The target is a DUF559 domain-containing protein from Plesiomonas shigelloides, possibly a single domain of the full protein. The site is a largely helical surface where charged and polar side chains lie beside hydrophobic loop residues. The binder is a nanobody, numbered sequentially rather than by an antibody scheme. All structures and outcomes here are predictions, plausible estimates that have not been measured.

Target: MLVMSEIEARRLLGGQSAIKAKPTSDAKNKKAQERKLRSEVFAQLVGLPKPVSEYVFHPTRKWRLDFAWPEYRLALEIHGGVYSGGRHTRGAGFTEDREKMNEAALLGWTVIEATAEQVRSGKLRGWVERALQRRRIGG

Starting nanobody: QVQLQESGGGLVQAGGSLRLSCAASGSISILQSITWYRQAPGKQREWVATMSNDGDPYYASSVEGRFTLSRDNAKNTVYLQMNSLKPEDTAVYYCNLWLGLRTYWGQGTQVTVSS

The predicted pose of the binder on its target:
Amino acid sequence: MLVMSEIEARRLLGGQSAIKAKPTSDAKNKKAQERKLRSEVFAQLVGLPKPVSEYVFHPTRKWRLDFAWPEYRLALEIHGGVYSGGRHTRGAGFTEDREKMNEAALLGWTVIEATAEQVRSGKLRGWVERALQRRRIGG
Amino acid sequence: QVQLQESGGGLVQAGGSLRLSCAASGSISILQSITWYRQAPGKQREWVATMSNDGDPYYASSVEGRFTLSRDNAKNTVYLQMNSLKPEDTAVYYCNLWLGLRTYWGQGTQVTVSS
Repeated sequence: MLVMSEIEARRLLGGQSAIKAKPTSDAKNKKAQERKLRSEVFAQLVGLPKPVSEYVFHPTRKWRLDFAWPEYRLALEIHGGVYSGGRHTRGAGFTEDREKMNEAALLGWTVIEATAEQVRSGKLRGWVERALQRRRIGG
Repeated sequence: QVQLQESGGGLVQAGGSLRLSCAASGSISILQSITWYRQAPGKQREWVATMSNDGDPYYASSVEGRFTLSRDNAKNTVYLQMNSLKPEDTAVYYCNLWLGLRTYWGQGTQVTVSS
């Protein structure tokens, strides 16, 4: 099992592809905030067993889990837009996210969900540690 | 086996400073990542800072700019310099590390910041 290093964390964050479309000022700000939140998540995961980012977990759908440990059926979903009325809190995006989470559960995944505030408070790291320790004890 | 021991806690006035130490002994080096947590009474343990195995520090937003990690490889010790302390920094501070899925925790050191 590999422990995620700072170099690996920075490389994963810096590996986002360039955006071809010309984003608006609001789109640039939102993308920058998402990149910062991802770096904060990686900072809390440093020293833990290494997850895979943007993991496709479903056999026929292209849903992605933000971070995953497939060998443990453990994943993270980070919600950066909750307070701004983003996709996860409104309309069709909310419904699809519920379907995604239910299908993950039916496939045996434990998915830990956290808001940006919960990441920044350090709660996410504690939840991840508890989940990983249960996998060691449970086999 | 691996043991972690925190030291350097105490009582300090708001605005003051303390330096915590996390000394590792046994079969493991602090070249593994070392993480500091804190736990205030009645609250869940919260992440404070991580010194990566490559020697780069990471901080929770609540402490960034006030707390500084450093390490001394010869002494197998990670330090947490805490400046501009506030009453809300009052907590027991713990260090830990992971080796595979196994975790190792120190006993904790009390930090009390009076207003």

At the start, the binder's T35 (CDR1) and Y37 (framework) hydrogen bond to target R125, and Y37 also to E129. Its framework W47 and its CDR2 residues T50 and Y58 cover the target's A43–V46 stretch, while CDR3 reaches from L48 to R136. Each design adds mutations to the reference, the best design so far.

## Design 1: L101F

L101F, in CDR3, is expected to reduce affinity. The leucine nestles among target M1, Y72, L132 and R136, whereas phenylalanine keeps only Y72 and adds P49. Although binder R102 no longer sits near the like-charged target R136, the flat ring seems to fit less well than the branched leucine. The start remains the reference.

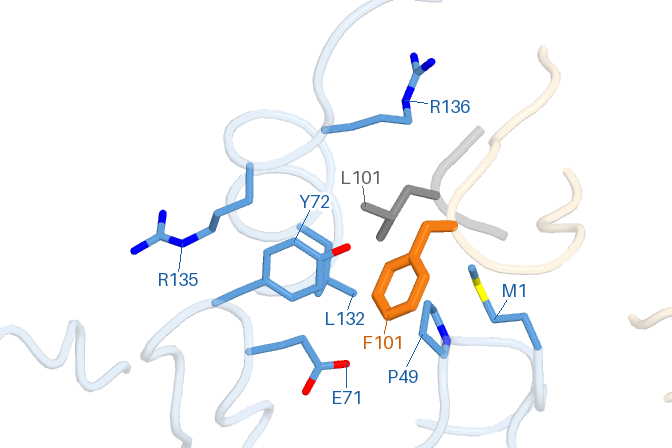
L101F with target P49, Y72, L132 and R136, showing the old side chain in gray, the new in orange and the target in blue. Only one of the repeated predictions is pictured each time, with dashes for its possible hydrogen bonds; the description keeps to bonds found in a majority of the models.

## Design 2: W98N+L101W

W98N+L101W underperforms badly in silico. In the reference, CDR3's W98 lies against target L48, P49, E129, L132 and Q133 and hydrogen bonds to E129. The pair shrinks this side chain while enlarging position 101, and no reliable complex emerges. Bulk at 101 may be a problem again, but the two effects cannot be separated.

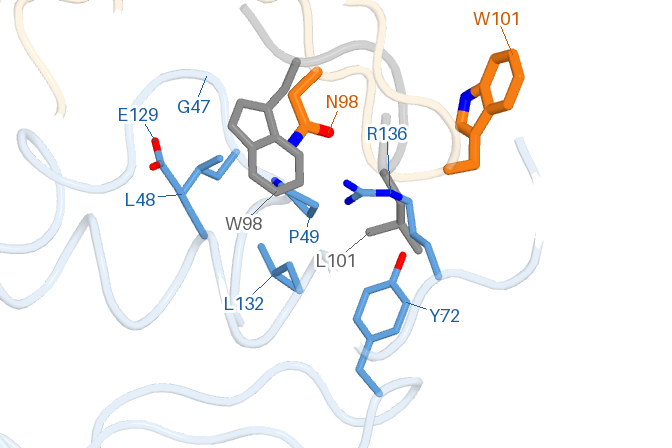
W98N+L101W near target L48, P49, Y72, E129 and L132.

## Design 3: Y58W

Y58W, in CDR2, is computed to be strongly unfavorable. The tyrosine rests on target A43 and V46, and with tryptophan the binder cannot be placed with confidence. These small hydrophobic residues may offer a surface that suits one ring better than two fused rings.

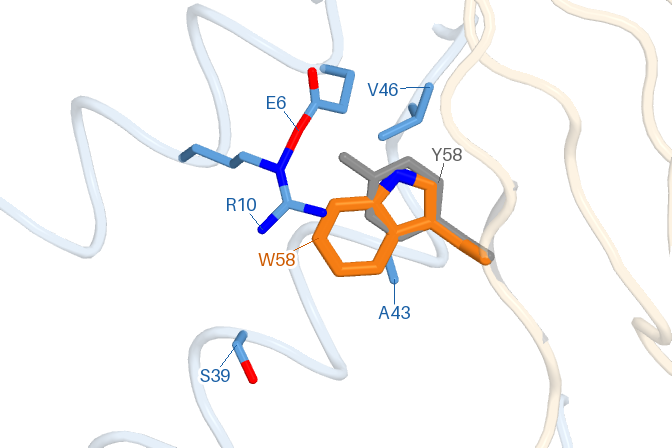
Y58W, overlaid on the reference pose, beside target A43 and V46.

## Design 4: Y58E+G100E

A steep loss of affinity is expected from Y58E+G100E. The first mutation puts a charge where a ring covered target A43 and V46, and the second adds another in CDR3, where glycine only grazed target M1 and P49. The binding mode becomes uncertain. Carboxylates are poor partners for nonpolar surfaces, so either could be responsible.

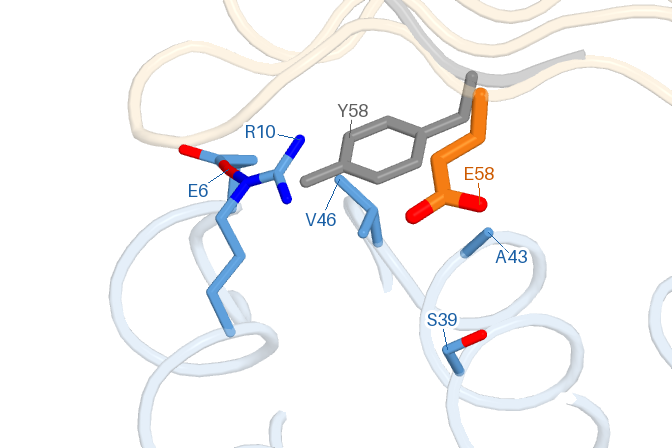
Y58E, overlaid on the reference pose, with target E6, A43 and V46.

## Design 5: W98R+T103N

W98R+T103N falls far short of the reference in silico. Both mutations are in CDR3, where T103 hydrogen bonds to target Q133. Arginine at 98 could in principle pair with target E129, but it would also bring charge to L48 and P49. No dependable pose is found to tell which mutation matters.

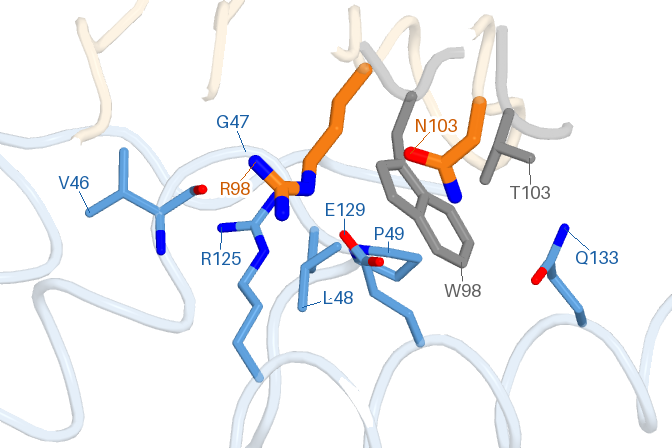
W98R+T103N, overlaid on the reference pose, with target L48, P49, E129 and Q133.

## Design 6: L31K+T103A

L31K+T103A is expected to enhance affinity. Position 31, in CDR1, has no lasting target contact as either residue. Alanine at 103 gives up the threonine's hydrogen bond and only brushes target Q133, while binder W47 gains a backbone-to-backbone hydrogen bond with target G122. The binder may be seated slightly differently, though neither mutation can take the credit alone. This design becomes the reference.

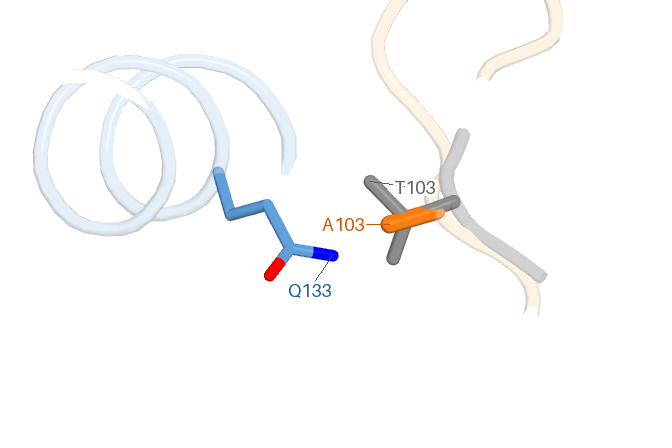
T103A beside target Q133.

## Design 7: N53K+G100R

N53K+G100R outperforms the reference in silico. Position 53, in CDR2, stays clear of the target, and position 100 loses its faint contact with target P49. Two positive charges are added, but the contacts do not explain the gain. Both mutations are carried forward.

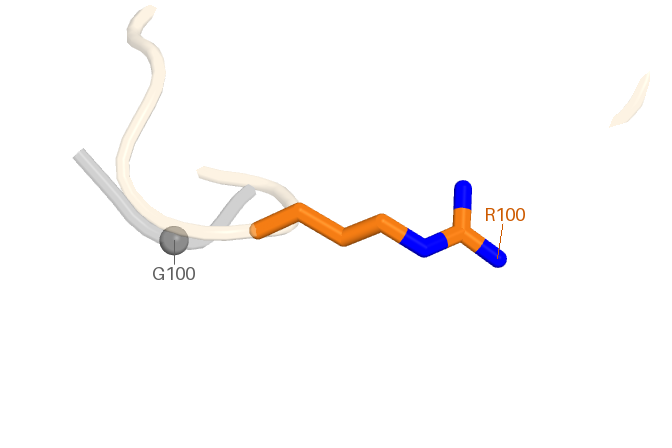
G100R, with the old binder overlaid on the new pose and no target residue near enough to draw.

## Design 8: D54L+W98N

D54L+W98N leaves predicted affinity about unchanged. CDR2 position 54 makes no steady contact in either this design or the reference. N98 retains target L48 and the hydrogen bond to E129 but loses P49, L132 and Q133, while binder R102 comes to lie against target R136. Asparagine is thus tolerated in this setting, which suggests it is not the sole cause of design 2's result. Neither mutation is kept.

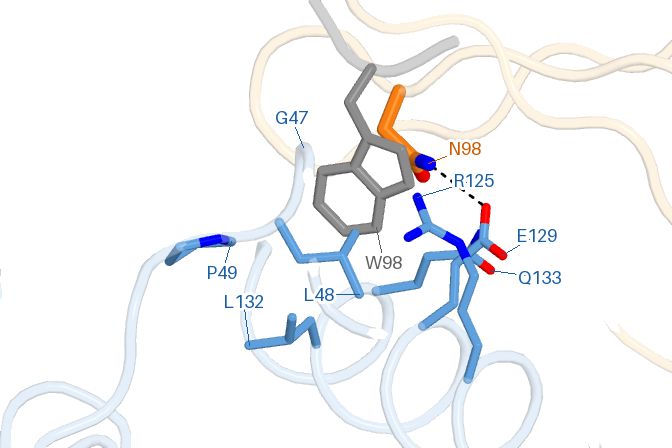
W98N among target L48, P49, E129, L132 and Q133.

## Design 9: S52K+R100L

S52K+R100L is computed to be highly unfavorable. In the reference, CDR2's S52 just reaches target V46, and R100 has no stable partner. The new design has no well-defined pose. A long, charged lysine might crowd V46, but a contribution from position 100 cannot be excluded.

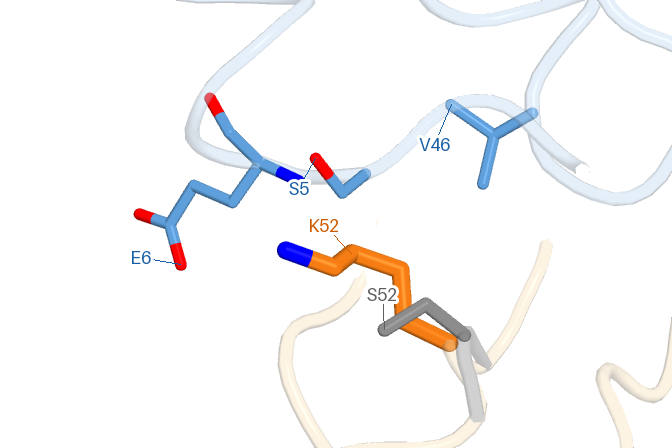
S52K, overlaid on the reference pose, near target S5, E6 and V46.

## Design 10: W98F

On its own, W98F is expected to enhance affinity. Phenylalanine keeps the tryptophan's contacts with target L48, P49, E129, L132 and Q133, though it cannot hydrogen bond to E129. Binder R102 also settles against target R136. The hydrogen bond from position 98 appears dispensable, and a compact nonpolar ring may fit this patch more comfortably. The reference now includes F98.

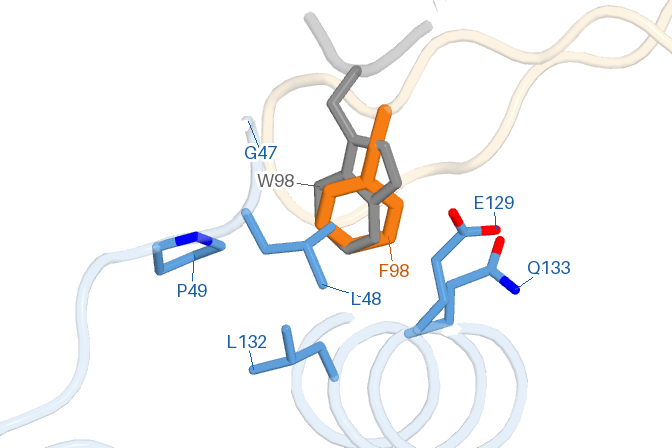
W98F with target L48, P49, E129, L132 and Q133.

## Design 11: F98Y+L101H

F98Y+L101H underperforms by a wide margin in silico. In the reference, L101 contacts target Y72, L132, R135 and R136, and its backbone hydrogen bonds to R136. Both mutations add polarity to nonpolar CDR3 side chains at the interface, which may be why the complex is no longer confidently modelled. Their separate costs are unknown.

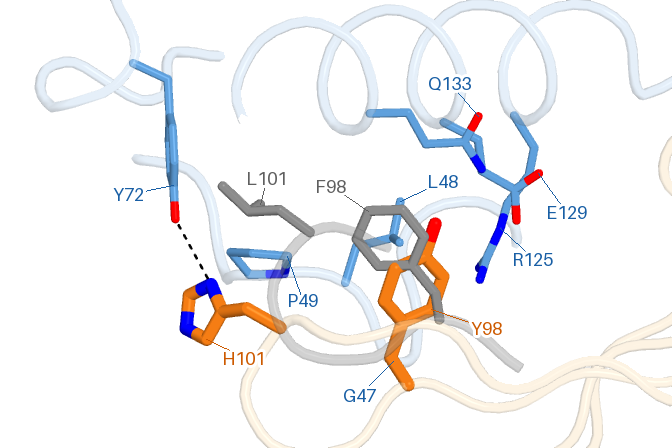
F98Y+L101H near target L48, P49, Y72, E129 and Q133.

## Design 12: T35E+R102T

T35E+R102T is expected to reduce affinity sharply. The pair looks attractive electrostatically: glutamate replaces the threonine that hydrogen bonds to target R125, and CDR3 loses a positive charge beside target R136. Yet no trustworthy arrangement results. Glutamate may be too long or too near target E129, or the contact between R102 and R136 may be worth its repulsion.

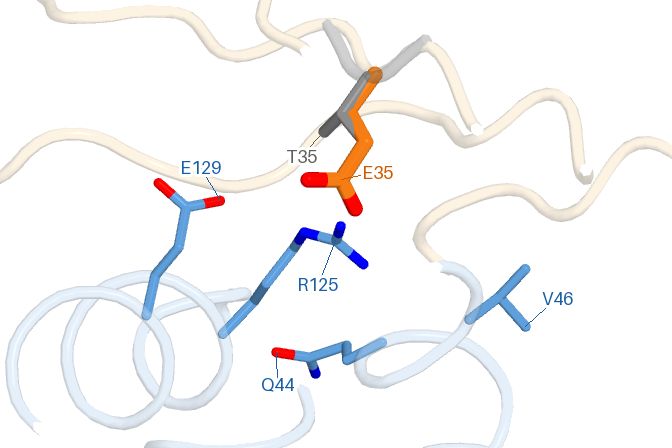
T35E, overlaid on the reference pose, with target R125 and E129.

## Design 13: Y58F+F98Y

Y58F+F98Y, which moves a hydroxyl from CDR2 to CDR3, is computed to be very unfavorable. F58 still covers target A43 and V46, and Y98 loses only the contact with target Q133. Such modest changes hardly explain so large a drop. Tyrosine at 98 is shared with design 11, making it a suspect, though it is never tested alone.

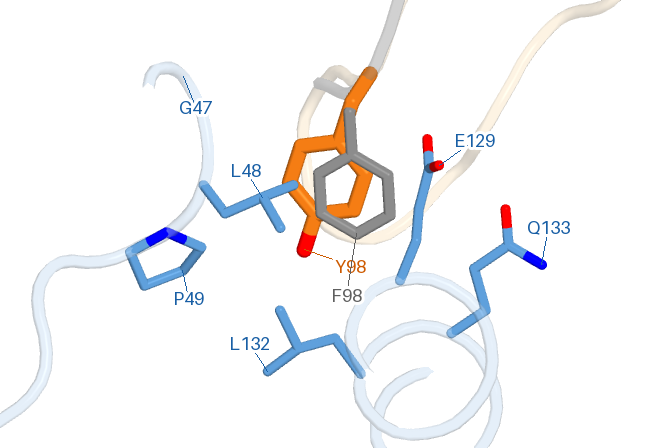
F98Y with target L48, P49, E129, L132 and Q133.

## Design 14: T50I+F98G

In silico, T50I+F98G underperforms severely. Isoleucine enlarges the CDR2 residue that touches target V46, while glycine removes the whole side chain spanning target L48 to Q133. The pose is left unresolved. An emptied patch at 98 is a plausible cause, but crowding at 50 could contribute.

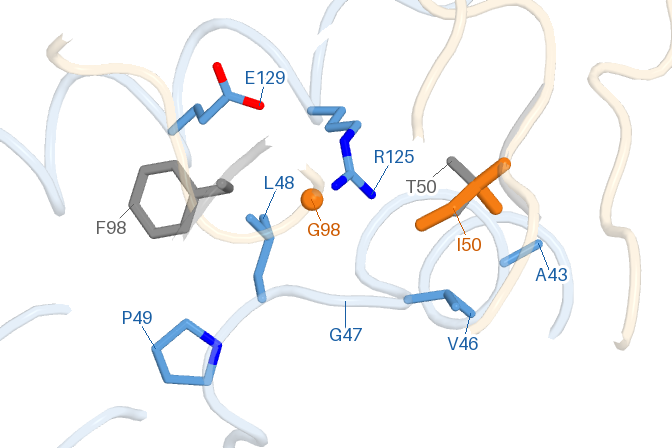
T50I+F98G, overlaid on the reference pose, with target V46, L48, P49 and E129.

## Design 15: G55D+R100N

G55D+R100N is computed to be roughly neutral. CDR2 position 55 does not engage the target, and position 100 only skims target R136 as either arginine or asparagine. The arginine gained in design 7 therefore seems inessential here. The reference stands.

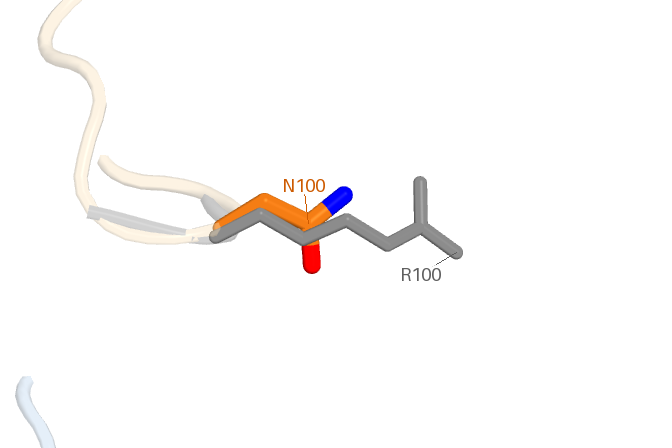
R100N, with no target residue close enough to be shown.

## What the predictions favor

The best design overall is design 10, carrying L31K+N53K+W98F+G100R+T103A. It has a confidently modelled interface and far outperforms the start in silico.

Final nanobody: QVQLQESGGGLVQAGGSLRLSCAASGSISIKQSITWYRQAPGKQREWVATMSKDGDPYYASSVEGRFTLSRDNAKNTVYLQMNSLKPEDTAVYYCNLFLRLRAYWGQGTQVTVSS

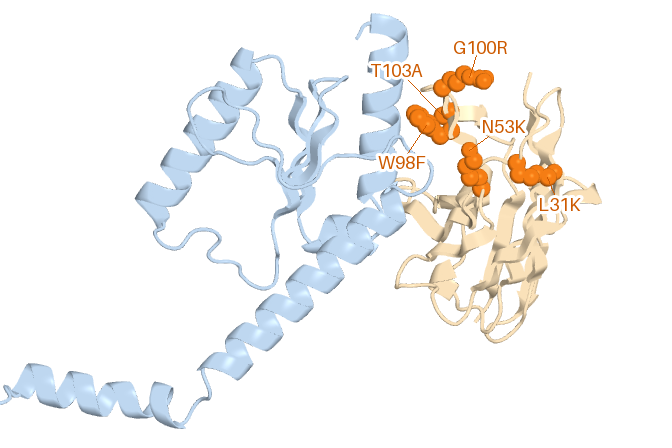
The final complex, with the target in pale blue, the binder in pale orange and the side chains that differ from the start as orange spheres.

The predictions favor a polar center flanked by closely fitted hydrophobic groups. At the center, binder T35, Y37 and N96 supply uncharged hydrogen-bonding partners for target R125 and E129. On one flank, binder W47, T50 and Y58 cover target A43 and V46, with W47's backbone bonded to target G122. On the other, phenylalanine is the preferred residue at binder position 98, against target L48, P49 and L132, and leucine at 101, against Y72, L132 and R136. Alanine suffices at 103, whose backbone bonds to target Q133 in the final model.

The clearest things to avoid are larger rings, namely tryptophan at 58 and phenylalanine at 101. Tyrosine or glycine at 98 and new charges at 35, 52, 58 or 98 also accompany large predicted losses, though only in paired mutations. The added positive charges at 31, 53 and 100 make little or no contact, so their value is less certain than that of the fit at the interface.